# Side-chain substitutions in a nanobody directed at a DUF2007 protein

The target was a DUF2007 domain-containing protein from unclassified Bacillota, of which this sequence may represent one domain: MFYCENCYLLNEENTCAFCGSRLTRGPKMDDYCFIGNKCSPWAEMYHGILKDDHIPVIIRQWSPRTAAYTGEVGTRTDFFVPYSELDHARQLEQALMDSSFEQPD

The starting binder was a nanobody (VHH) of 119 residues: QVQLVESGGGLVQPGGSLRLSCAASGSIARIYEMGWYRQAPGEQRESVASMYSYGYTSYADSVKGRFTISRDNAKNTVALQMNSLKPEDTAVYYCHAFRIWKEFGAEYWGQGTQVTVSS

The two are predicted to dock like this:
């Protein structure tokens, strides 16, 4: 397992799948990992769940100019969590997706 | 820290083209996103185009198809090719970068470069 410092991503191989950089080390406990993005209302719900469980999280919000005045479309939130919390953050994400879609299992 | 310097602004006629460039200096590791914002007089600053380290690009709807963002990894620069310029593209254009530094999200802004589209 290798960590890309430029992409904030884990890789099984020593070459980053996204930027092509040679990777020389594994992740450290406090390395922040990109775990995806979400739009409203999932972004706000997920952020709240992470905060309620005391998971350190960094977010980056962005939107196309046109969507800004409506607040409905194009606003996306990128999420980053420490490697030490990665599995926990993904379990909370799965629980959110399961309950929000009202799908069996 | 990261310092951003824009260049390439100026005056151009409608339908013309300009190329903006932004050079990052200092410690450039871990830059997740680089891009361009603009602000017209009396308006809020708005995102124009962004390029992410994982290869995704995004554009404001008003510039899609006319503007192209690109990155020169060797020079650690980002450029904005602006074609088919319209008077409503008149604004100060700012280079922007985002990274995670230690345990914080950090944003960096350039000083801005004026673009004026006028007869």
């Amino acid at each position: 397992m290798f960590y890309c410092e430029n992409c904030y991503l884990l890789n099984e191989e020593n070459t980053c799948a996204f930027c092509g950089s040679r990777l020389t080390r594994g992740p450290k406990m406090d390395d922040y990992c990109f775990i995806g993005n979400k739009c409203s209302p999932w972004a706000e719900m997920y952020h709240g769940i992470l905060k309620d469980d005391h998971i350190p999280v960094i977010i980056r919000q962005w939107s196309p100019r046109t969507a800004a005045y409506t607040g409905e479309v194009g606003t996306r939130t990128d999420f980053f969590v420490p490697y030490s919390e990665l599995d926990h953050a993904r379990q909370l994400e799965q629980a959110l997706m399961d309950s929000s879609f009202e799908q069996p299992d | 820290q990261v310092q951003l310097v824009e260049s390439g602004g100026g005056l151009v006629q409608p339908g013309g083209s300009l190329r903006l460039s932004c050079a990052a200096s200092g410690s450039i590791a871990r830059i997740y996103e680089m891009g361009w914002y603009r602000q017209a007089p009396g308006e809020q600053r708005e995102s124009v185009a962004s390029m992410y380290s994982y290869g995704y690009t995004s554009y404001a709807d008003s510039v899609k198809g006319r503007f192209t963002i690109s990155r020169d990894n060797a020079k650690n620069t980002v450029a904005l090719q602006m074609n088919s310029l319209k008077p409503e593209d008149t604004a100060v254009y700012y280079c922007h970068a985002f990274r995670i530094w230690k345990e914080f999200g950090a944003e960096y802004w350039g000083q801005g470069t004026q673009v004026t589209v006028s007869s």

The site comprised target strands carrying Y8, Y32, I58, R60, W62, D78 and F80, together with loops carrying E5, N6, C7 and F18. It thus offered aromatic and aliphatic surfaces interspersed with charges. Residues are numbered sequentially along each chain, without an antibody numbering scheme.

All structures and outcomes described here were computed, and none was measured. In each round, a script made substitutions in the working design, the best binder found up to that point, and the variant was compared with it.

## 1. R30K + Y32H + I100V

In CDR1, binder R30 formed a salt bridge with target E5, while binder Y32 lay against target Y8 and F80 and hydrogen-bonded to D78. In CDR3, I100 contacted target Y8, Y32, I58 and F80.

The variant ranked lower than the starting design and could not be placed reliably. The smaller histidine and valine may have filled the aromatic patch less well, but the three effects could not be separated.

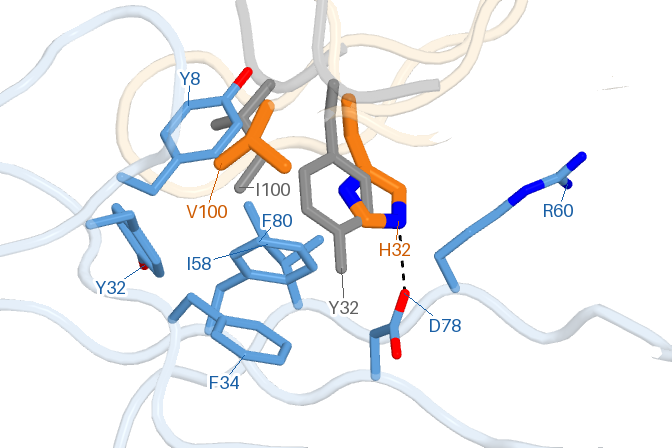
Y32H and I100V near target Y8, Y32, I58, D78 and F80, with old side chains in gray, new ones in orange and target residues in blue. Each close-up shows one of several predicted models, with close polar atoms joined by dashes; the text goes by what most predictions agree on, which may be fewer bonds.

## 2. Y52R

Binder Y52, in CDR2, rested on target W62. With arginine in its place, the variant ranked far higher and became the working design.

R52 still lay against W62, while binder Y54 gained contact with target L9 and binder S58 hydrogen-bonded to the backbone of target S63. Arginine can stack on a tryptophan ring, and its charge may also have suited nearby target D78, although no salt bridge appeared at this stage.

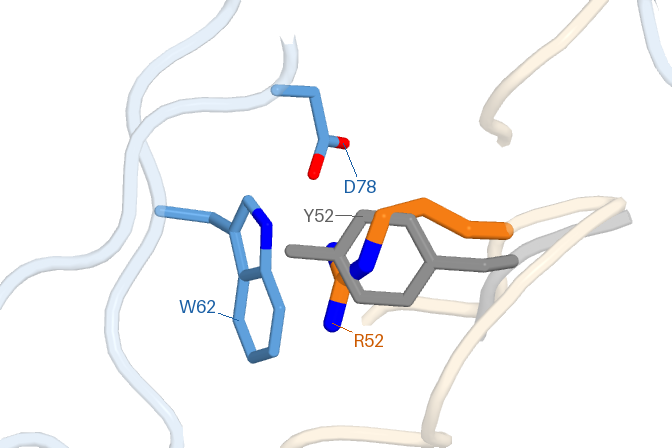
Y52R with target W62 and D78.

## 3. Y54F + F104L

Binder Y54, in CDR2, sat among target L9, F18 and F34, whereas F104, in CDR3, only grazed target I58.

The pair scored far below the working design and left the binding position uncertain. Both substitutions preserved hydrophobic character, and the earlier contacts did not explain so large a drop.

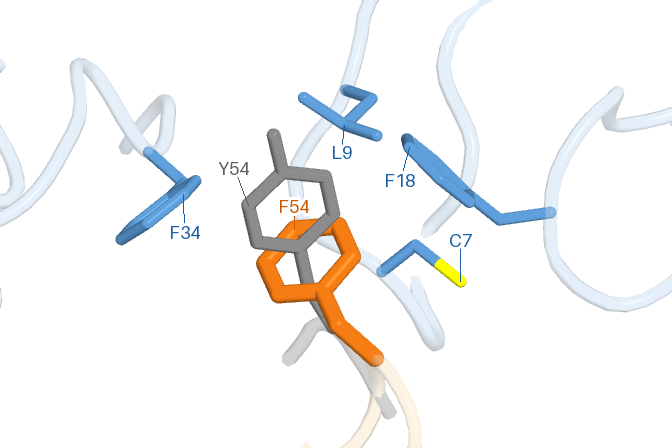
Y54F with target C7, L9, F18 and F34.

## 4. Y54F + Y56D + S58Y

All three positions lay in CDR2. Y54 occupied the hydrophobic patch around target F18, Y56 touched target W62, and S58 bonded to the target S63 backbone beside P64.

This combination ranked better and was carried forward. The binder shifted: F54 contacted target C7, F18 and F34, D56 had no lasting partner, and Y58 took over contact with W62. Binder R52 now formed a salt bridge with target D78, and framework Y37 regained a hydrogen bond to target R60. However, binder R30 lost a salt bridge with target D31, and binder E103 approached the like-charged target D30. The rearrangement probably helped as a whole, and it showed that Y54F could be accommodated.

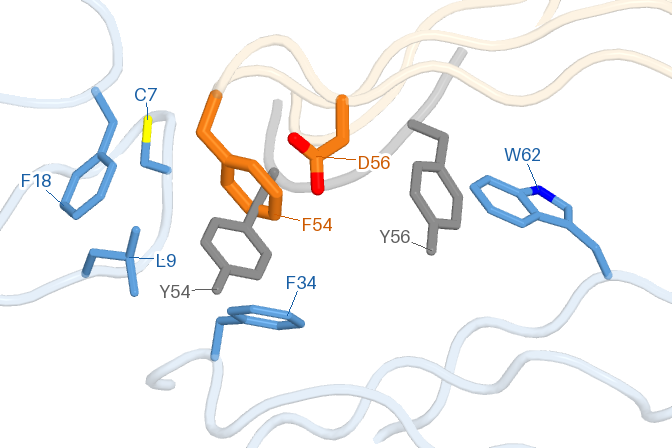
Y54F and Y56D with target C7, L9, F18, F34 and W62.

## 5. E103D + F104L

In CDR3, E103 lay against target Y32 with its carboxylate near target D30, and F104 made marginal contact with target I58.

The variant scored above the working design and replaced it. D103 kept the Y32 contact without the close approach to D30, while L104 remained peripheral. The shorter acid plausibly eased repulsion, although a contribution from the leucine could not be excluded.

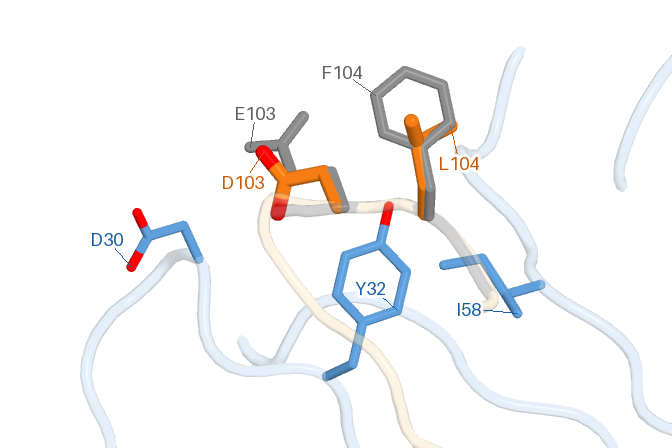
E103D and F104L with target D30, Y32 and I58.

## 6. R30Y + Y32L

Binder R30 paired with target E5 and bonded through its backbone to target Y8. Binder Y32 contacted target Y8, D78 and F80.

The variant ranked far worse, and no dependable complex emerged. Tyrosine cannot supply a positive charge to E5, and leucine cannot hydrogen-bond to D78, so either loss may have mattered.

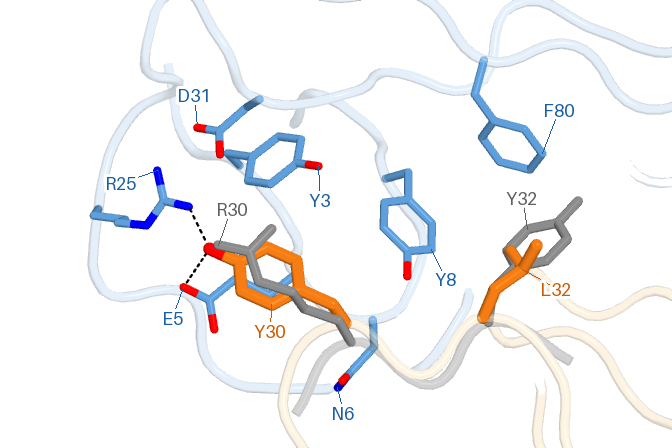
R30Y and Y32L near target E5, N6, Y8, R25 and F80.

## 7. F54Y

Binder F54 was surrounded by target C7, L9, F18 and F34. Restoring tyrosine left the ranking about the same, and the working design kept phenylalanine.

Y54 retained C7, F18 and F34 but not L9. Elsewhere, binder F98 gained contact with target F80, and binder S50 lost its hold on target W62. In this background, the hydroxyl appeared to matter little.

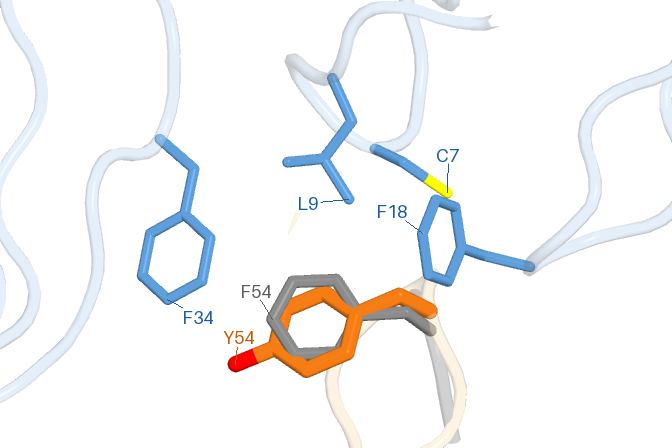
F54Y with target C7, L9, F18 and F34.

## 8. Y32H + E33Q + Y59P

Binder Y32 hydrogen-bonded to target D78, its neighbor E33 formed a salt bridge with target R60, and Y59, in CDR2, brushed target W62 and P64.

The result ranked far lower. H32 contacted target Y8, F34 and F80 but missed D78. Q33 touched W62 and kept only a neutral hydrogen bond to R60, while P59 had no consistent contact. Binder Y37 also lost R60, and framework S47 lost target W62 and S63. Weakened polar pairing was a likely cause, though proline may also have distorted the binder's backbone.

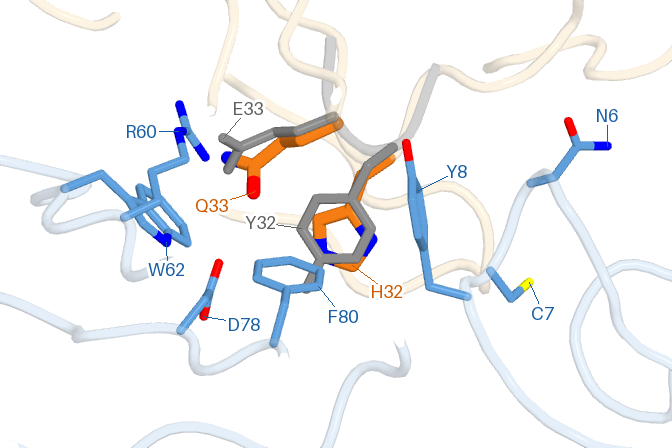
Y32H and E33Q near target Y8, R60, W62, D78 and F80.

## 9. Y32R + S50N + F54L

Binder Y32 bridged target Y8, D78 and F80. In CDR2, S50 hydrogen-bonded to target W62, and F54 filled the patch around target F18.

The variant scored below the working design. R32 formed a salt bridge with D78 and lay against target Y8, F34 and F80, but binder E33 now sat near the like-charged D78. N50 scarcely reached target R60 and W62. L54 moved toward target C19, making a backbone hydrogen bond with F18, and binder S53 lost its bond to target N6. The new salt bridge apparently did not compensate for the disturbance around it.

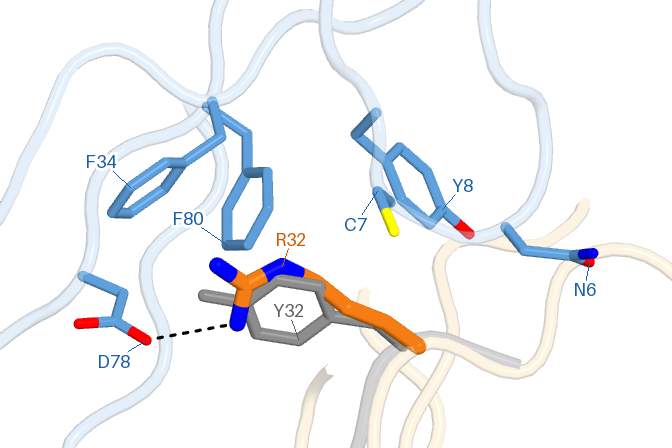
Y32R near target Y8, F34, D78 and F80.

## 10. A29M + F54T + D103T

Binder A29, in CDR1, had no regular partner, F54 contacted target C7, L9, F18 and F34, and D103 touched target Y32.

These substitutions ranked far worse, with no convincing placement. Threonine is small and polar for the surface that F54 covered, which made F54T a plausible, though unisolated, cause.

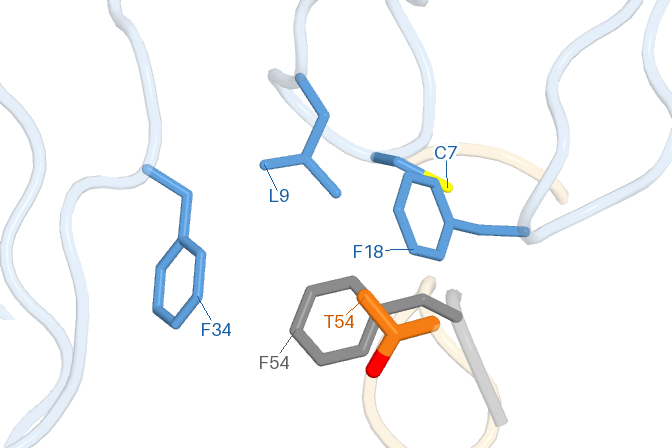
F54T, laid onto the earlier design's pose, with target C7, L9, F18 and F34.

## 11. S53F + Y58D

Binder S53 hydrogen-bonded to the target N6 backbone and touched C7, while binder Y58 lay on target W62 and R76.

The variant scored far below the working design, and its orientation was unresolved. Phenylalanine lacks the serine hydroxyl and may have crowded the target loop, while aspartate offered no ring to W62.

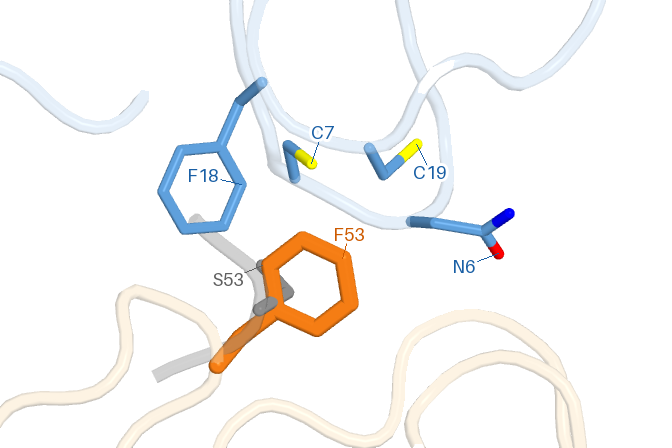
S53F with target N6, C7, F18 and C19.

## 12. R30N + Y32N

Binder R30 and Y32 linked CDR1 to the target acids E5 and D78, respectively, and both touched target Y8.

The double asparagine ranked far lower. N30 kept the backbone bond to Y8 but lost E5. N32 touched Y8 and bonded to the target N6 backbone, leaving D78 and F80, and binder S50 lost its hydrogen bond to target W62. Short, neutral side chains seemed unable to replace the original charge and aromatic surface.

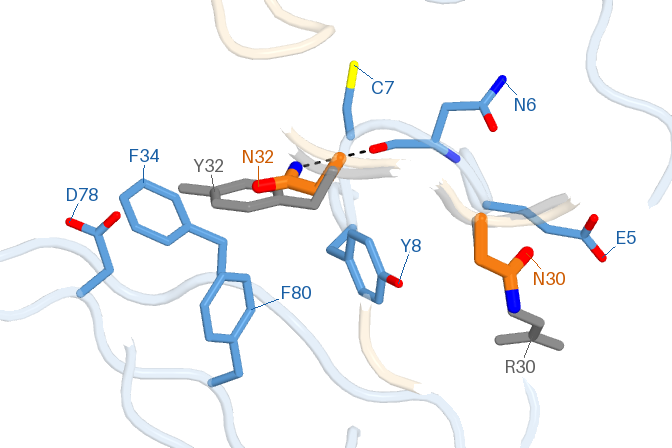
Y32N and R30N near target E5, N6, Y8, D78 and F80.

## 13. F54L + Y59H

Binder F54 contacted target C7, L9, F18 and F34, while Y59 lay at the fringe of target W62 and P64.

The variant ranked worse. L54 kept the same partners, and H59 had no persistent contact. Binder S47 lost target W62 and S63, although binder R30, R52 and Y58 gained target D31, W62 and P64, respectively. These mixed changes did not clearly explain the decline. Leucine may have fitted less snugly than a ring, or Y59 may have supported the neighboring framework.

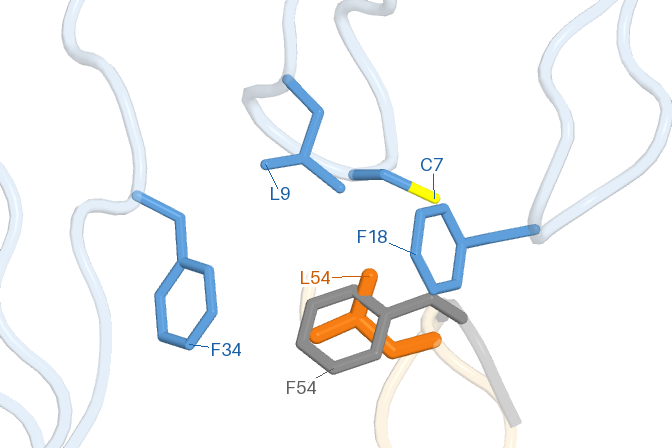
F54L with target C7, L9, F18 and F34.

## 14. Y58K + I100T

Binder Y58 rested on target W62 and R76, and I100 nestled among target Y8, Y32, I58 and F80.

This pair ranked far lower and gave no trustworthy arrangement. Lysine could have been repelled by R76, and threonine would have put a hydroxyl into a largely nonpolar patch.

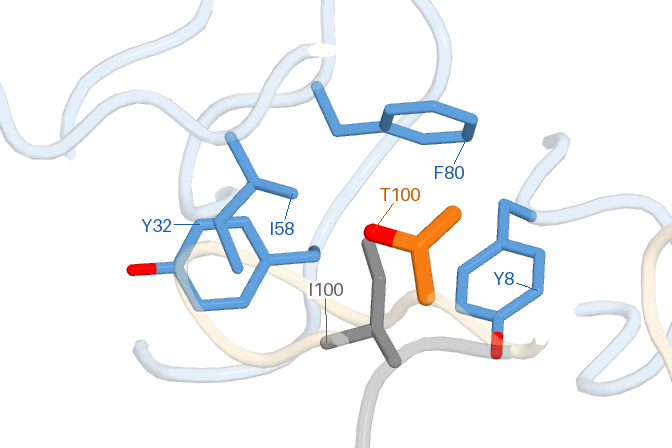
I100T, laid onto the earlier design's pose, with target Y8, Y32, I58 and F80.

## 15. E33P + I100F

Binder E33 paired with target R60, while I100 combined hydrophobic contacts with a backbone hydrogen bond to target Y8.

The variant scored far below the working design and could not be positioned with confidence. Proline removed the charge and may have strained CDR1, while phenylalanine may have been too bulky for the space isoleucine occupied.

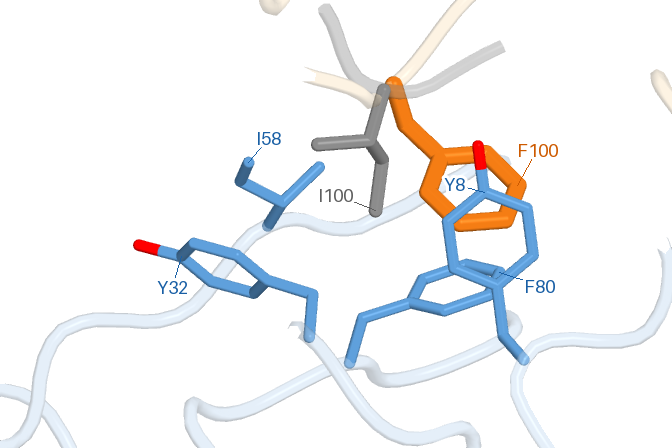
I100F, laid onto the earlier design's pose, with target Y8, Y32, I58 and F80.

## 16. R30K + I31P + S53K

Binder R30 paired with target E5, I31 lightly touched target N6, and S53 bonded to the N6 backbone.

The combination ranked far worse, leaving the complex ill defined. Lysine preserved the charge at position 30 but not arginine's hydrogen-bonding geometry. Proline could have reshaped CDR1, and a long side chain at position 53 may not have fitted against the target loop.

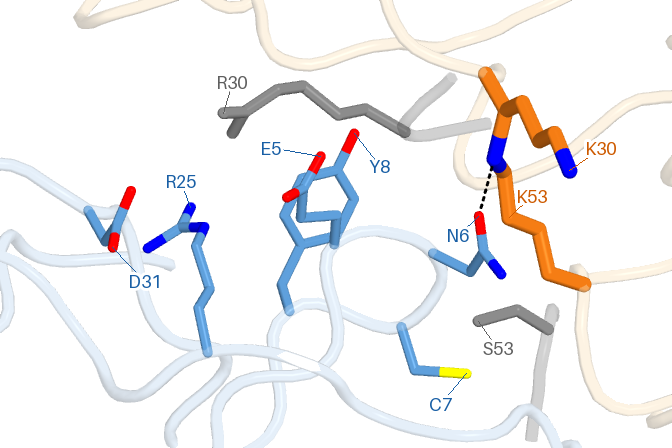
R30K and S53K near target E5, N6, C7, Y8 and R25.

## 17. E33W + F54W + D103L

Binder E33 engaged target R60, F54 sat beside target F18 and F34, and D103 touched target Y32.

The variant ranked far lower, without a credible binding mode. Added hydrophobic bulk brought no benefit here, perhaps because the salt bridge was removed or because the tryptophans did not fit.

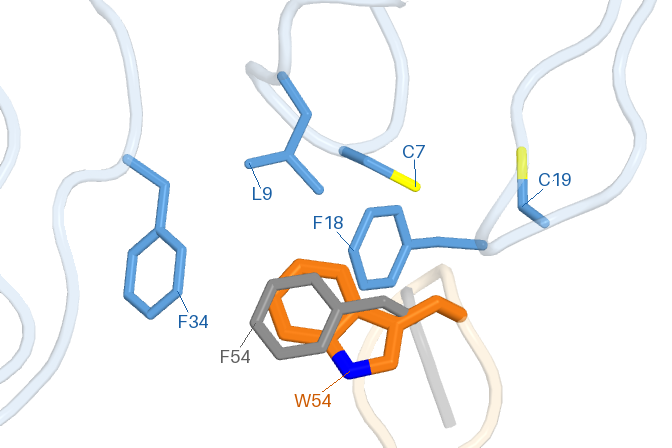
F54W with target C7, L9, F18, C19 and F34.

## 18. R52N + F54D + L104F

Binder R52 formed a salt bridge with target D78, F54 covered the patch around target F18, and L104 just reached target I58.

The result scored far below the working design, and its placement remained doubtful. Losing the charge pair and introducing a carboxylate into a hydrophobic patch were both plausible causes. Phenylalanine at position 104 had been tolerated earlier, making it a less likely one.

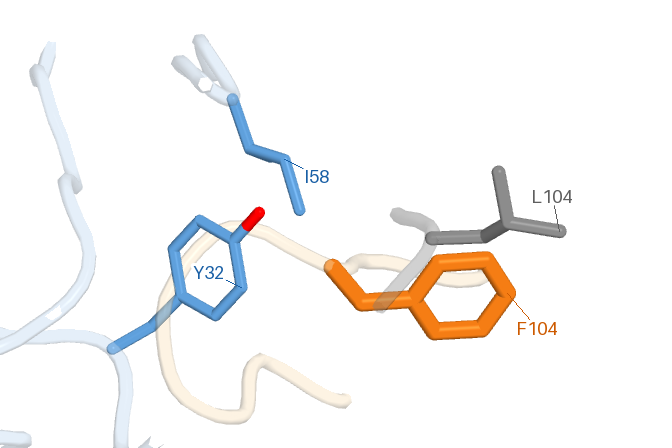
L104F, laid onto the earlier design's pose, with target Y32 and I58.

## The final design and the target's preferences

The best design was that of round 5, which carried Y52R + Y54F + Y56D + S58Y + E103D + F104L. It ranked far higher than the start, and its interface was predicted with confidence.

Its sequence was: QVQLVESGGGLVQPGGSLRLSCAASGSIARIYEMGWYRQAPGEQRESVASMRSFGDTYYADSVKGRFTISRDNAKNTVALQMNSLKPEDTAVYYCHAFRIWKDLGAEYWGQGTQVTVSS

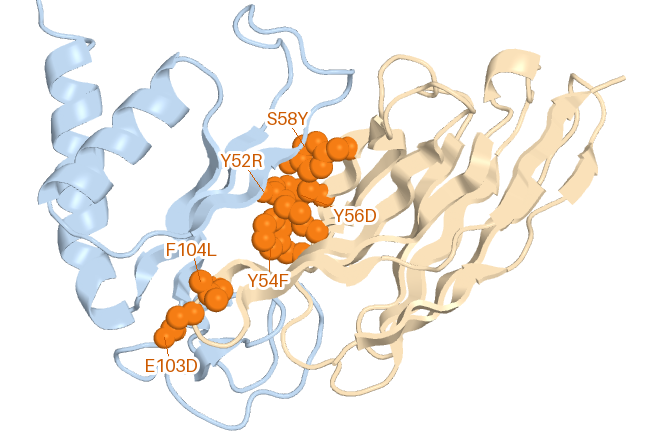
The whole final complex, with the target in pale blue, the binder in pale orange and side chains that differ from the start as orange spheres.

The predictions favored complementary charges: binder R30 facing target E5, binder R52 facing target D78, and binder E33 and E107 facing target R60. Arginine at position 52 was the only gain isolated by a single substitution. At binder position 103, the favored design had a short acid that stayed clear of target D30.

Between these charges, the predictions favored fitted nonpolar surfaces. These were tyrosine at binder position 32, touching target Y8 and F80 while bonding to D78; isoleucine at 100, among target Y8, Y32, I58 and F80; phenylalanine or tyrosine at 54, beside target F18 and F34; and tyrosine at 58, on target W62. Small serines at binder positions 50 and 53 supplied hydrogen bonds to target W62 and the N6 backbone.

The predictions disfavored variants that removed the charge pairs, placed polar residues at binder positions 54 or 100, enlarged position 53, or introduced proline into CDR1 or CDR2. Because these substitutions came in groups, the individual preferences remain inferences, and any gain in affinity is only predicted.